Client: My target is a MerR family DNA-binding transcriptional regulator from Actinoplanes: MREGFPAGPAEGLFPISVVTELTGIGAHTLRGYERAGLLCPARTEGGVRRYSGDDLTTVRRVAALSGEGINLSGIRRILALEAELAALRAEIDALRAAQHAGSRKRR

The starting design is a 94-residue minibinder: SKKKKKKEVEKLAKKFLKELGKRIKDKNSKSYKDFLKALKKIDPNSPDFDDQRDELVDAFDDLLIDEEFSKDAKEALEEAFDKFAKKIIKIAKQ

Folding the sequences together gives this model.
């Protein structure tokens, strides 16, 4: 039951200096992602940015797409389509599970 | 009063600058000068205070990234800055 106090993947843990060290992405670029609506890090009471593990995943993905020559507007559309695809795949999996559960119950 | 708020913020800013001064190696760098400029701009009575604070946070982030600090120095400065920023937000809301 007791297991230390782990941070969830959405919880903001990392200051911007750690994010730049881990990703190699400069602060101006990270703020550019934020202004483009690609990233919305948590803020402390003092207004200091705190990035989550999910934010780091997003930063890495955006940087990779930007390195392919895709502008931020295009990246935003790609991420939205990827999220929609993931949601549709999850819905299909849930429907398949419900069908299998129903078949077993009839037996 | 408005004078009291501004004096209290100035006092807190000086306290933070002492902590920064202990650790900063290059007081002629662009990032240090930009931070000082943003800090001097802070006015707890200004309708622009929130924008001024956001600019200050950005300048602090740039300072930590652009200047050479040890890991321990970065952690100490981050803690000190967050405490300072919390206090000036509280003063501005009074």
């Amino acid at each position: 039951m007791r297991e230390g106090f782990p941070a969830g993947p959405a919880e903001g843990l990392f200051p911007i200096s750690v994010v730049t060290e881990l990703t190699g992405i400069g602060a101006h670029t990270l703020r550019g992602y934020e202004r483009a609506g690609l990233l919305c890090p948590a803020r402390t009471e003092g207004g200091v940015r705190r990035y989550s593990g999910d934010d780091l995943t997003t930063v890495r993905r955006v940087a990779a797409l930007s390195g392919e020559g895709i502008n931020l507007s295009g990246i935003r559309r790609i991420l939205a389509l990827e999220a929609e695809l993931a949601a549709l795949r999850a819905e299909i999996d849930a429907l398949r599970a419900a069908q299998h559960a129903g078949s077993r119950k009839r037996r | 009063s408005k004078k009291k708020k501004k004096k209290e913020v100035e006092k807190l800013a000086k306290k933070f600058l002492k902590e920064l001064g202990k650790r900063i190696k290059d007081k002629n760098s662009k990032s240090y000068k930009d931070f000082l400029k943003a800090l001097k701009k802070i006015d707890p009575n200004s309708p622009d205070f929130d924008d001024q604070r956001d600019e200050l946070v950005d300048a602090f982030d740039d300072l930590l990234i652009d200047e050479e600090f040890s890991k321990d120095a970065k952690e100490a400065l981050e803690e000190a800055f967050d405490k300072f920023a919390k206090k000036i937000i509280k003063i501005a809301k009074q």

How does it sit?

Consultant: It docks through its third and fourth helices. On helix 3, Asp58 and Asp61 form salt bridges with target Arg49, Asp62 pairs with target Arg31, and Ile65 covers a small, partly hydrophobic patch. Helix 4 runs from target Pro15 and Ser17 to the hairpin around target Gly46. All structures and outcomes here are computed predictions, not measurements.

Client: The first round is R53A+D54N+V57M+K86V. Arg53 and Asp54 graze that hairpin, Val57 rests on target Gly47, and Lys86 on target Glu45. What happens?

Consultant: Computed binding goes down sharply, and no reliable docking emerges. Methionine may be too long to fit against the hairpin, but any of the four could be responsible.

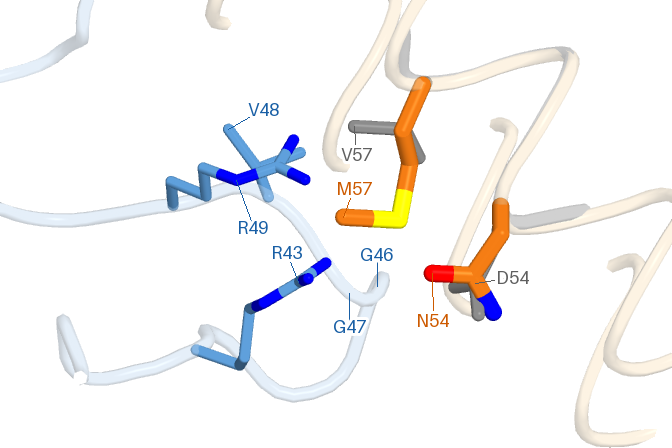
V57M and D54N are overlaid on the parent pose near target Arg43, Gly47 and Arg49, with old side chains gray, new ones orange and target residues blue. Throughout, dashed lines are the polar contacts of just the one model drawn; the discussion ignores those that don't recur across predictions.

Client: What about K90R? Lys90, on helix 4, has no consistent target contact.

Consultant: Predicted affinity is about unchanged, so the parent sequence stays. Arg90 pairs with target Glu45 and Asp58 with target Arg31, but Ile65 loses most of its packing, perhaps cancelling the gains.

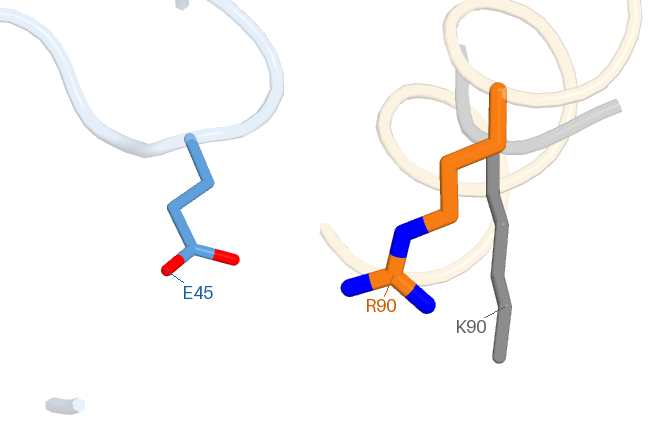
K90R is shown beside target Glu45.

Client: And D54P+D62G+E78M? Asp54 brushes target Arg43, Asp62 pairs with target Arg31, and Glu78 contacts target Pro15 and hydrogen-bonds to target Ser17.

Consultant: This is expected to reduce affinity greatly. Gly62 loses the salt bridge, and Met78 keeps the packing without the hydrogen bond. Proline and glycine may also destabilize helix 3.

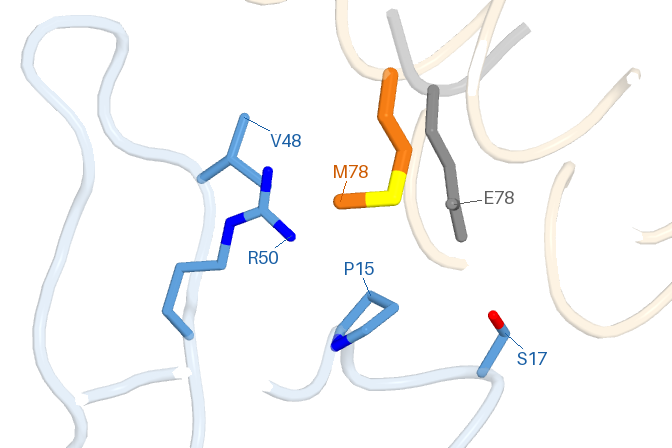
E78M is shown with target Pro15, Ser17, Val48 and Arg50.

Client: D50E+E78N+D82L changes Glu78 again, along with Asp50, which lacks a steady partner, and Asp82, which hydrogen-bonds to target Thr44.

Consultant: Computed binding goes far down, leaving no dependable pose. Asparagine may be too short to reach target Ser17, and leucine's side chain cannot hydrogen-bond.

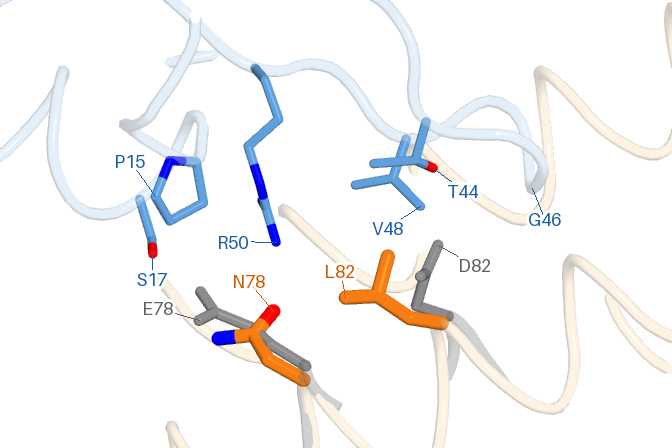
D82L and E78N appear near target Pro15, Ser17, Thr44 and Arg50.

Client: How does I65V fare? Ile65 lies against target Ile16, Ser17, Thr20 and Ala27.

Consultant: It is expected to enhance affinity and enters the parent sequence. Val65 still meets target Thr20 and Ala27, while Asp58 gains a backbone hydrogen bond with target Arg31. The smaller side chain may let helix 3 settle more comfortably.

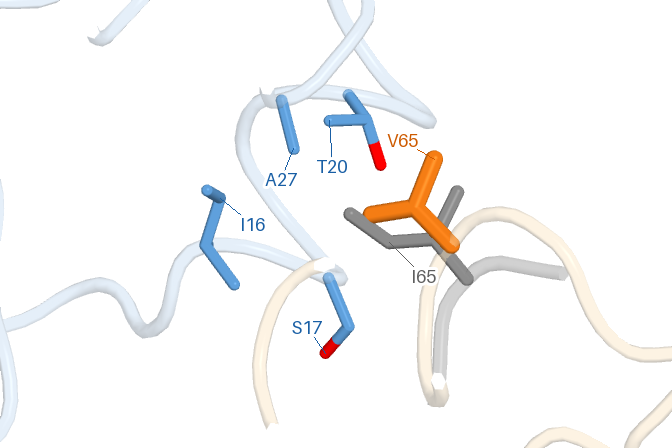
I65V is shown among target Ile16, Ser17, Thr20 and Ala27.

Client: Next is D61K+V65I+K71E+K74I. Val65 sits on that patch, Asp61 contacts target Ile16 and Arg49, and the two lysines skim target Glu21 and Ser17.

Consultant: A large reduction in affinity is expected, and the binder cannot be placed confidently. Lys61 probably repels target Arg49, and the valine's advantage is presumably lost too.

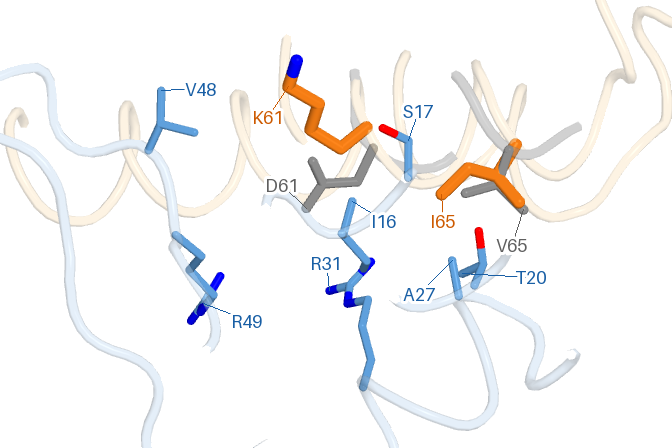
V65I and D61K appear near target Ile16, Thr20, Ala27 and Arg49.

Client: What of D82K+A85K+I89Y? Asp82 bonds to target Thr44, while Ala85 and Ile89 lie on target Gly46.

Consultant: Computed binding goes down steeply, with no trustworthy arrangement. Larger side chains may crowd the hairpin turn, and the charge reversal at 82 could contribute.

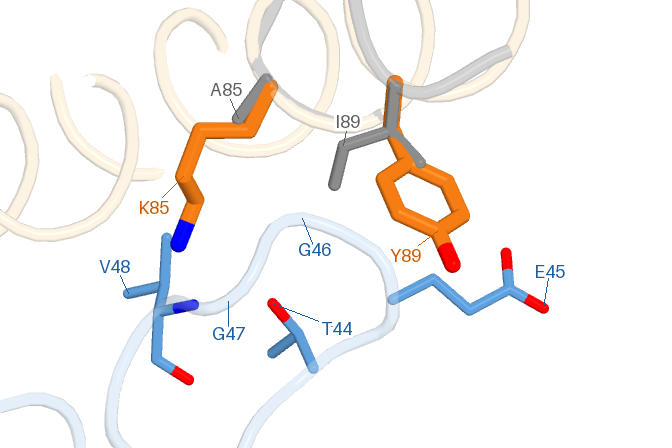
I89Y and A85K are overlaid on the parent pose beside target Thr44 through Val48.

Client: And I24L+S31E+D82E+K90R? Ile24 in a loop, Ser31 on helix 2 and Lys90 lack steady contacts, whereas Asp82 holds target Thr44.

Consultant: Computed binding goes up, and all four join the parent sequence. Glu82 keeps target Thr44 and adds a hydrogen bond to the backbone of target Gly46. The others make no lasting contact, so glutamate's longer reach is a plausible cause, though it is not isolated.

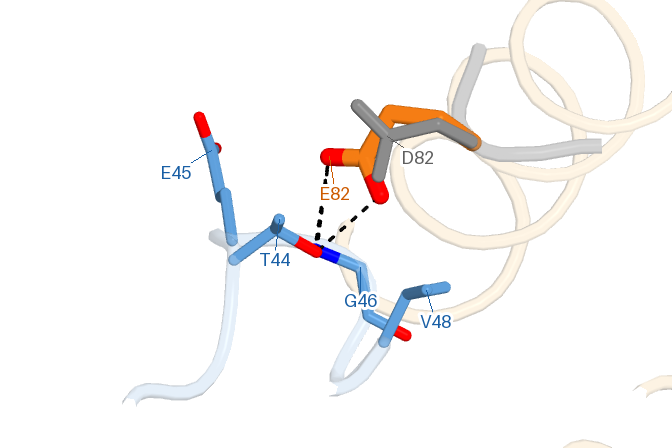
D82E is shown with target Thr44, Glu45, Gly46 and Val48.

Client: Does R23Y matter? Arg23 sits on helix 1, away from the target.

Consultant: Expected affinity holds level, and the mutation is not kept. Tyr23 also stays clear, although binder Leu64 picks up packing against target Ser17.

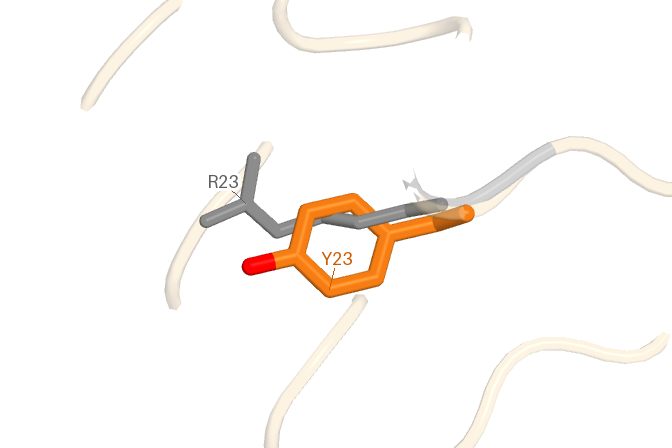
R23Y is shown with no target residue close enough to draw.

Client: What about K83A, on helix 4? Lys83 has no regular target partner.

Consultant: Computed binding hardly moves, so the parent sequence stands. Ala83 finds no partner either, which probably explains it.

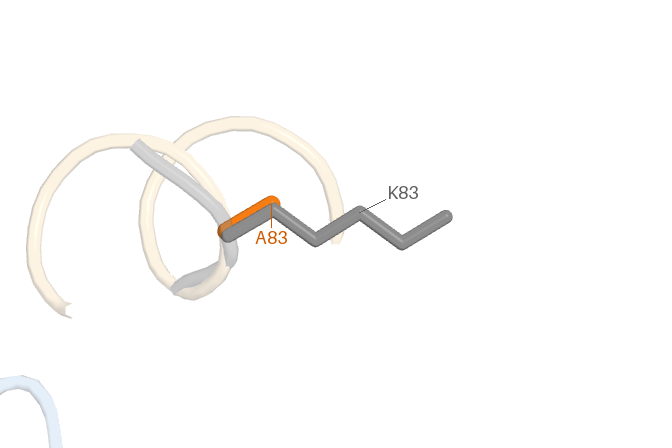
K83A is shown with no target residue in drawing range.

Client: Then A76I+K83A+I89T, all on helix 4? Only Ile89 touches the target, at Gly46.

Consultant: Together they are expected to enhance affinity, and all are carried forward. Thr89 only grazes the turn, but Arg53 now packs against target Gly46 and hydrogen-bonds to its backbone, and Val57 reaches target Val48. Glu82 leaves target Thr44 and Gly46 and pairs with target Arg50. A smaller residue at 89 may let the hairpin shift toward helix 3, but no single mutation can be credited.

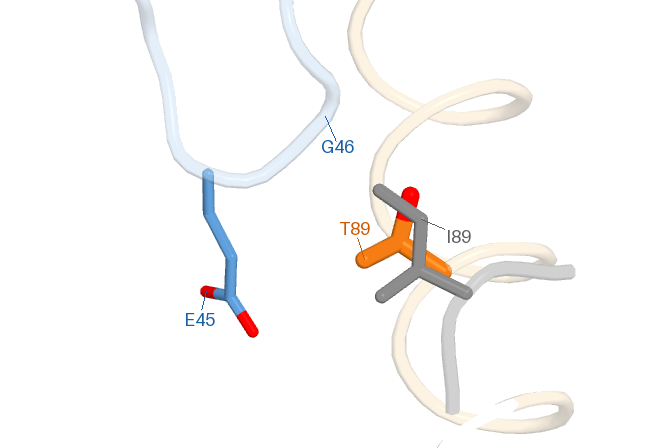
I89T is shown beside target Glu45 and Gly46.

Client: How about V65A? Val65 currently touches target Ile16, Thr20 and Ala27.

Consultant: Computed binding goes down a long way. Ala65 merely brushes target Ala27, and Lys74 loses its packing against target Ser17. Alanine seems too small for a patch where isoleucine seems too bulky.

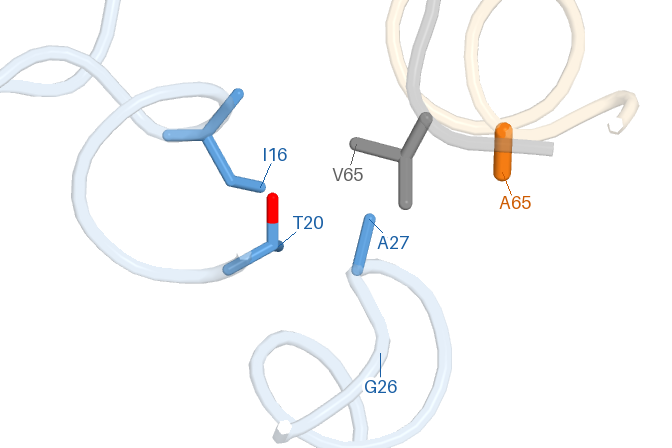
V65A appears with target Ile16, Thr20, Gly26 and Ala27.

Client: And L64M+K74M+E82R? Leu64 skims target Ile16 and Ser17, Lys74 leans on that serine, and Glu82 pairs with target Arg50.

Consultant: These are expected to reduce affinity severely. Both methionines make less contact. Arg82 touches target Thr44 but brings positive charge close to target Arg50, probably turning attraction into repulsion.

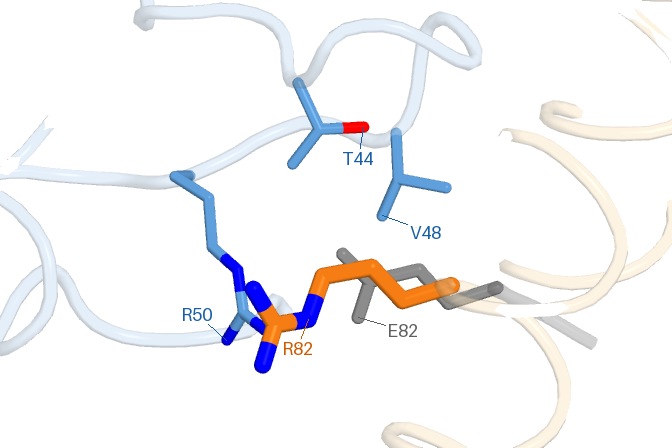
E82R is shown with target Thr44, Val48 and Arg50.

Client: What does K6E+K7A+L64I+E79D do? Only Leu64 reaches the target, lightly, at Ile16 and Ser17.

Consultant: Predicted affinity stays much the same, and the parent sequence is retained. Ile64 just grazes target Ile16 and the others remain unengaged, suggesting these positions are peripheral.

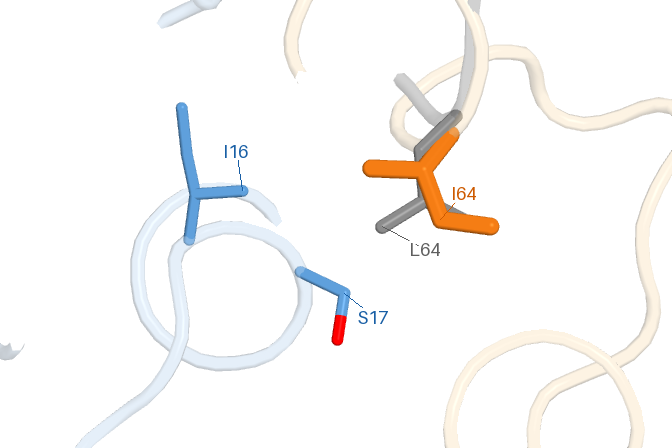
L64I appears beside target Ile16 and Ser17.

Client: Consider V57D+D58N+D62E+K74R. Val57 rests on target Gly47 and Val48, Asp58 engages target Arg31 and Arg49, Asp62 pairs with target Arg31, and Lys74 meets target Ser17.

Consultant: Computed binding goes down heavily, with no credible docking. Likely costs are a charge at the packed position 57 and the loss of one at 58.

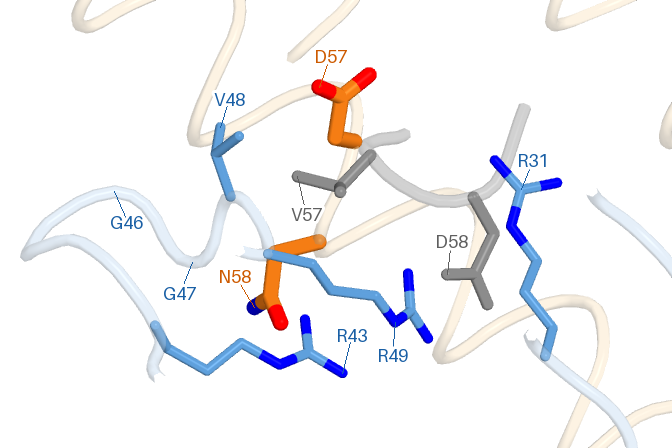
V57D and D58N appear near target Arg31, Gly47, Val48 and Arg49.

Client: V57Q+D58P+E82K+R90M also replaces Val57 and Asp58, plus Glu82 and Arg90, which pair with target Arg50 and Glu45 respectively.

Consultant: Affinity is expected to be much reduced, and placement is again uncertain. Proline probably distorts helix 3, and none of the replacements could keep the old salt bridges.

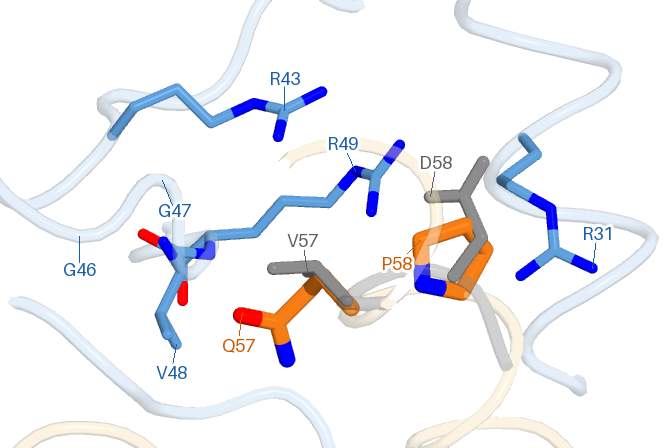
D58P and V57Q are overlaid on the parent pose near target Arg31, Gly47, Val48 and Arg49.

Client: And D61N+K71R+A85G+R90Q? Asp61 contacts target Ile16 and Arg49, Lys71 pairs with target Glu21, Ala85 lies on target Gly46, and Arg90 pairs with target Glu45.

Consultant: Computed binding goes down. Arg71 preserves its salt bridge and Asn61 still meets target Ile16, but the bridges at 61 and 90 vanish and Gly85 scarcely reaches the turn. These losses probably add up.

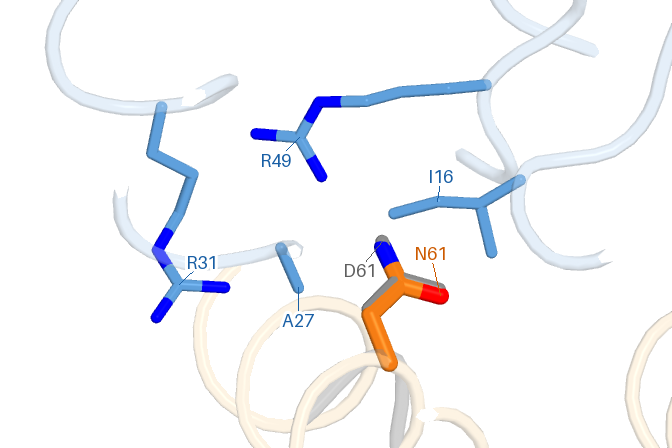
D61N is shown with target Ile16, Ala27, Arg31 and Arg49.

Client: Which design comes out best?

Consultant: The one carrying I24L+S31E+I65V+A76I+D82E+K83A+I89T+K90R. Its interface is confidently predicted, and its computed binding is far above the starting design's.

Its sequence is: SKKKKKKEVEKLAKKFLKELGKRLKDKNSKEYKDFLKALKKIDPNSPDFDDQRDELVDAFDDLLVDEEFSKDAKEILEEAFEAFAKKITRIAKQ

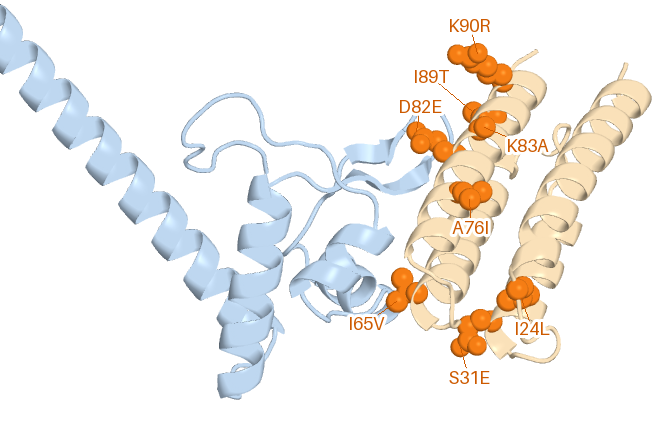
The final complex is shown with the target pale blue, the binder pale orange and side chains that differ from the start as orange spheres.

Client: So what does this target want from a binder?

Consultant: The predictions favor acids facing its arginines: binder Asp58 and Asp61 at target Arg49, Asp62 at target Arg31, and Glu82 at target Arg50. Binder Glu78 hydrogen-bonds to target Ser17. Basic residues at 71 and 90 meet target Glu21 and Glu45, although K90R alone is neutral.

They also favor compact packing. The clearest case is valine at binder position 65, preferred to both isoleucine and alanine. Around the target's hairpin, binder Val57 and Ala85 fit closely, Phe81 covers target Val48, and Arg53 bonds to the turn's backbone.

They disfavor positive charge at binder positions 61 and 82, neutralizing the interface acids, bulky replacements against the turn, and proline or glycine in the contacting helices. Those warnings come from combined mutations, so each is less certain than the size preference at 65.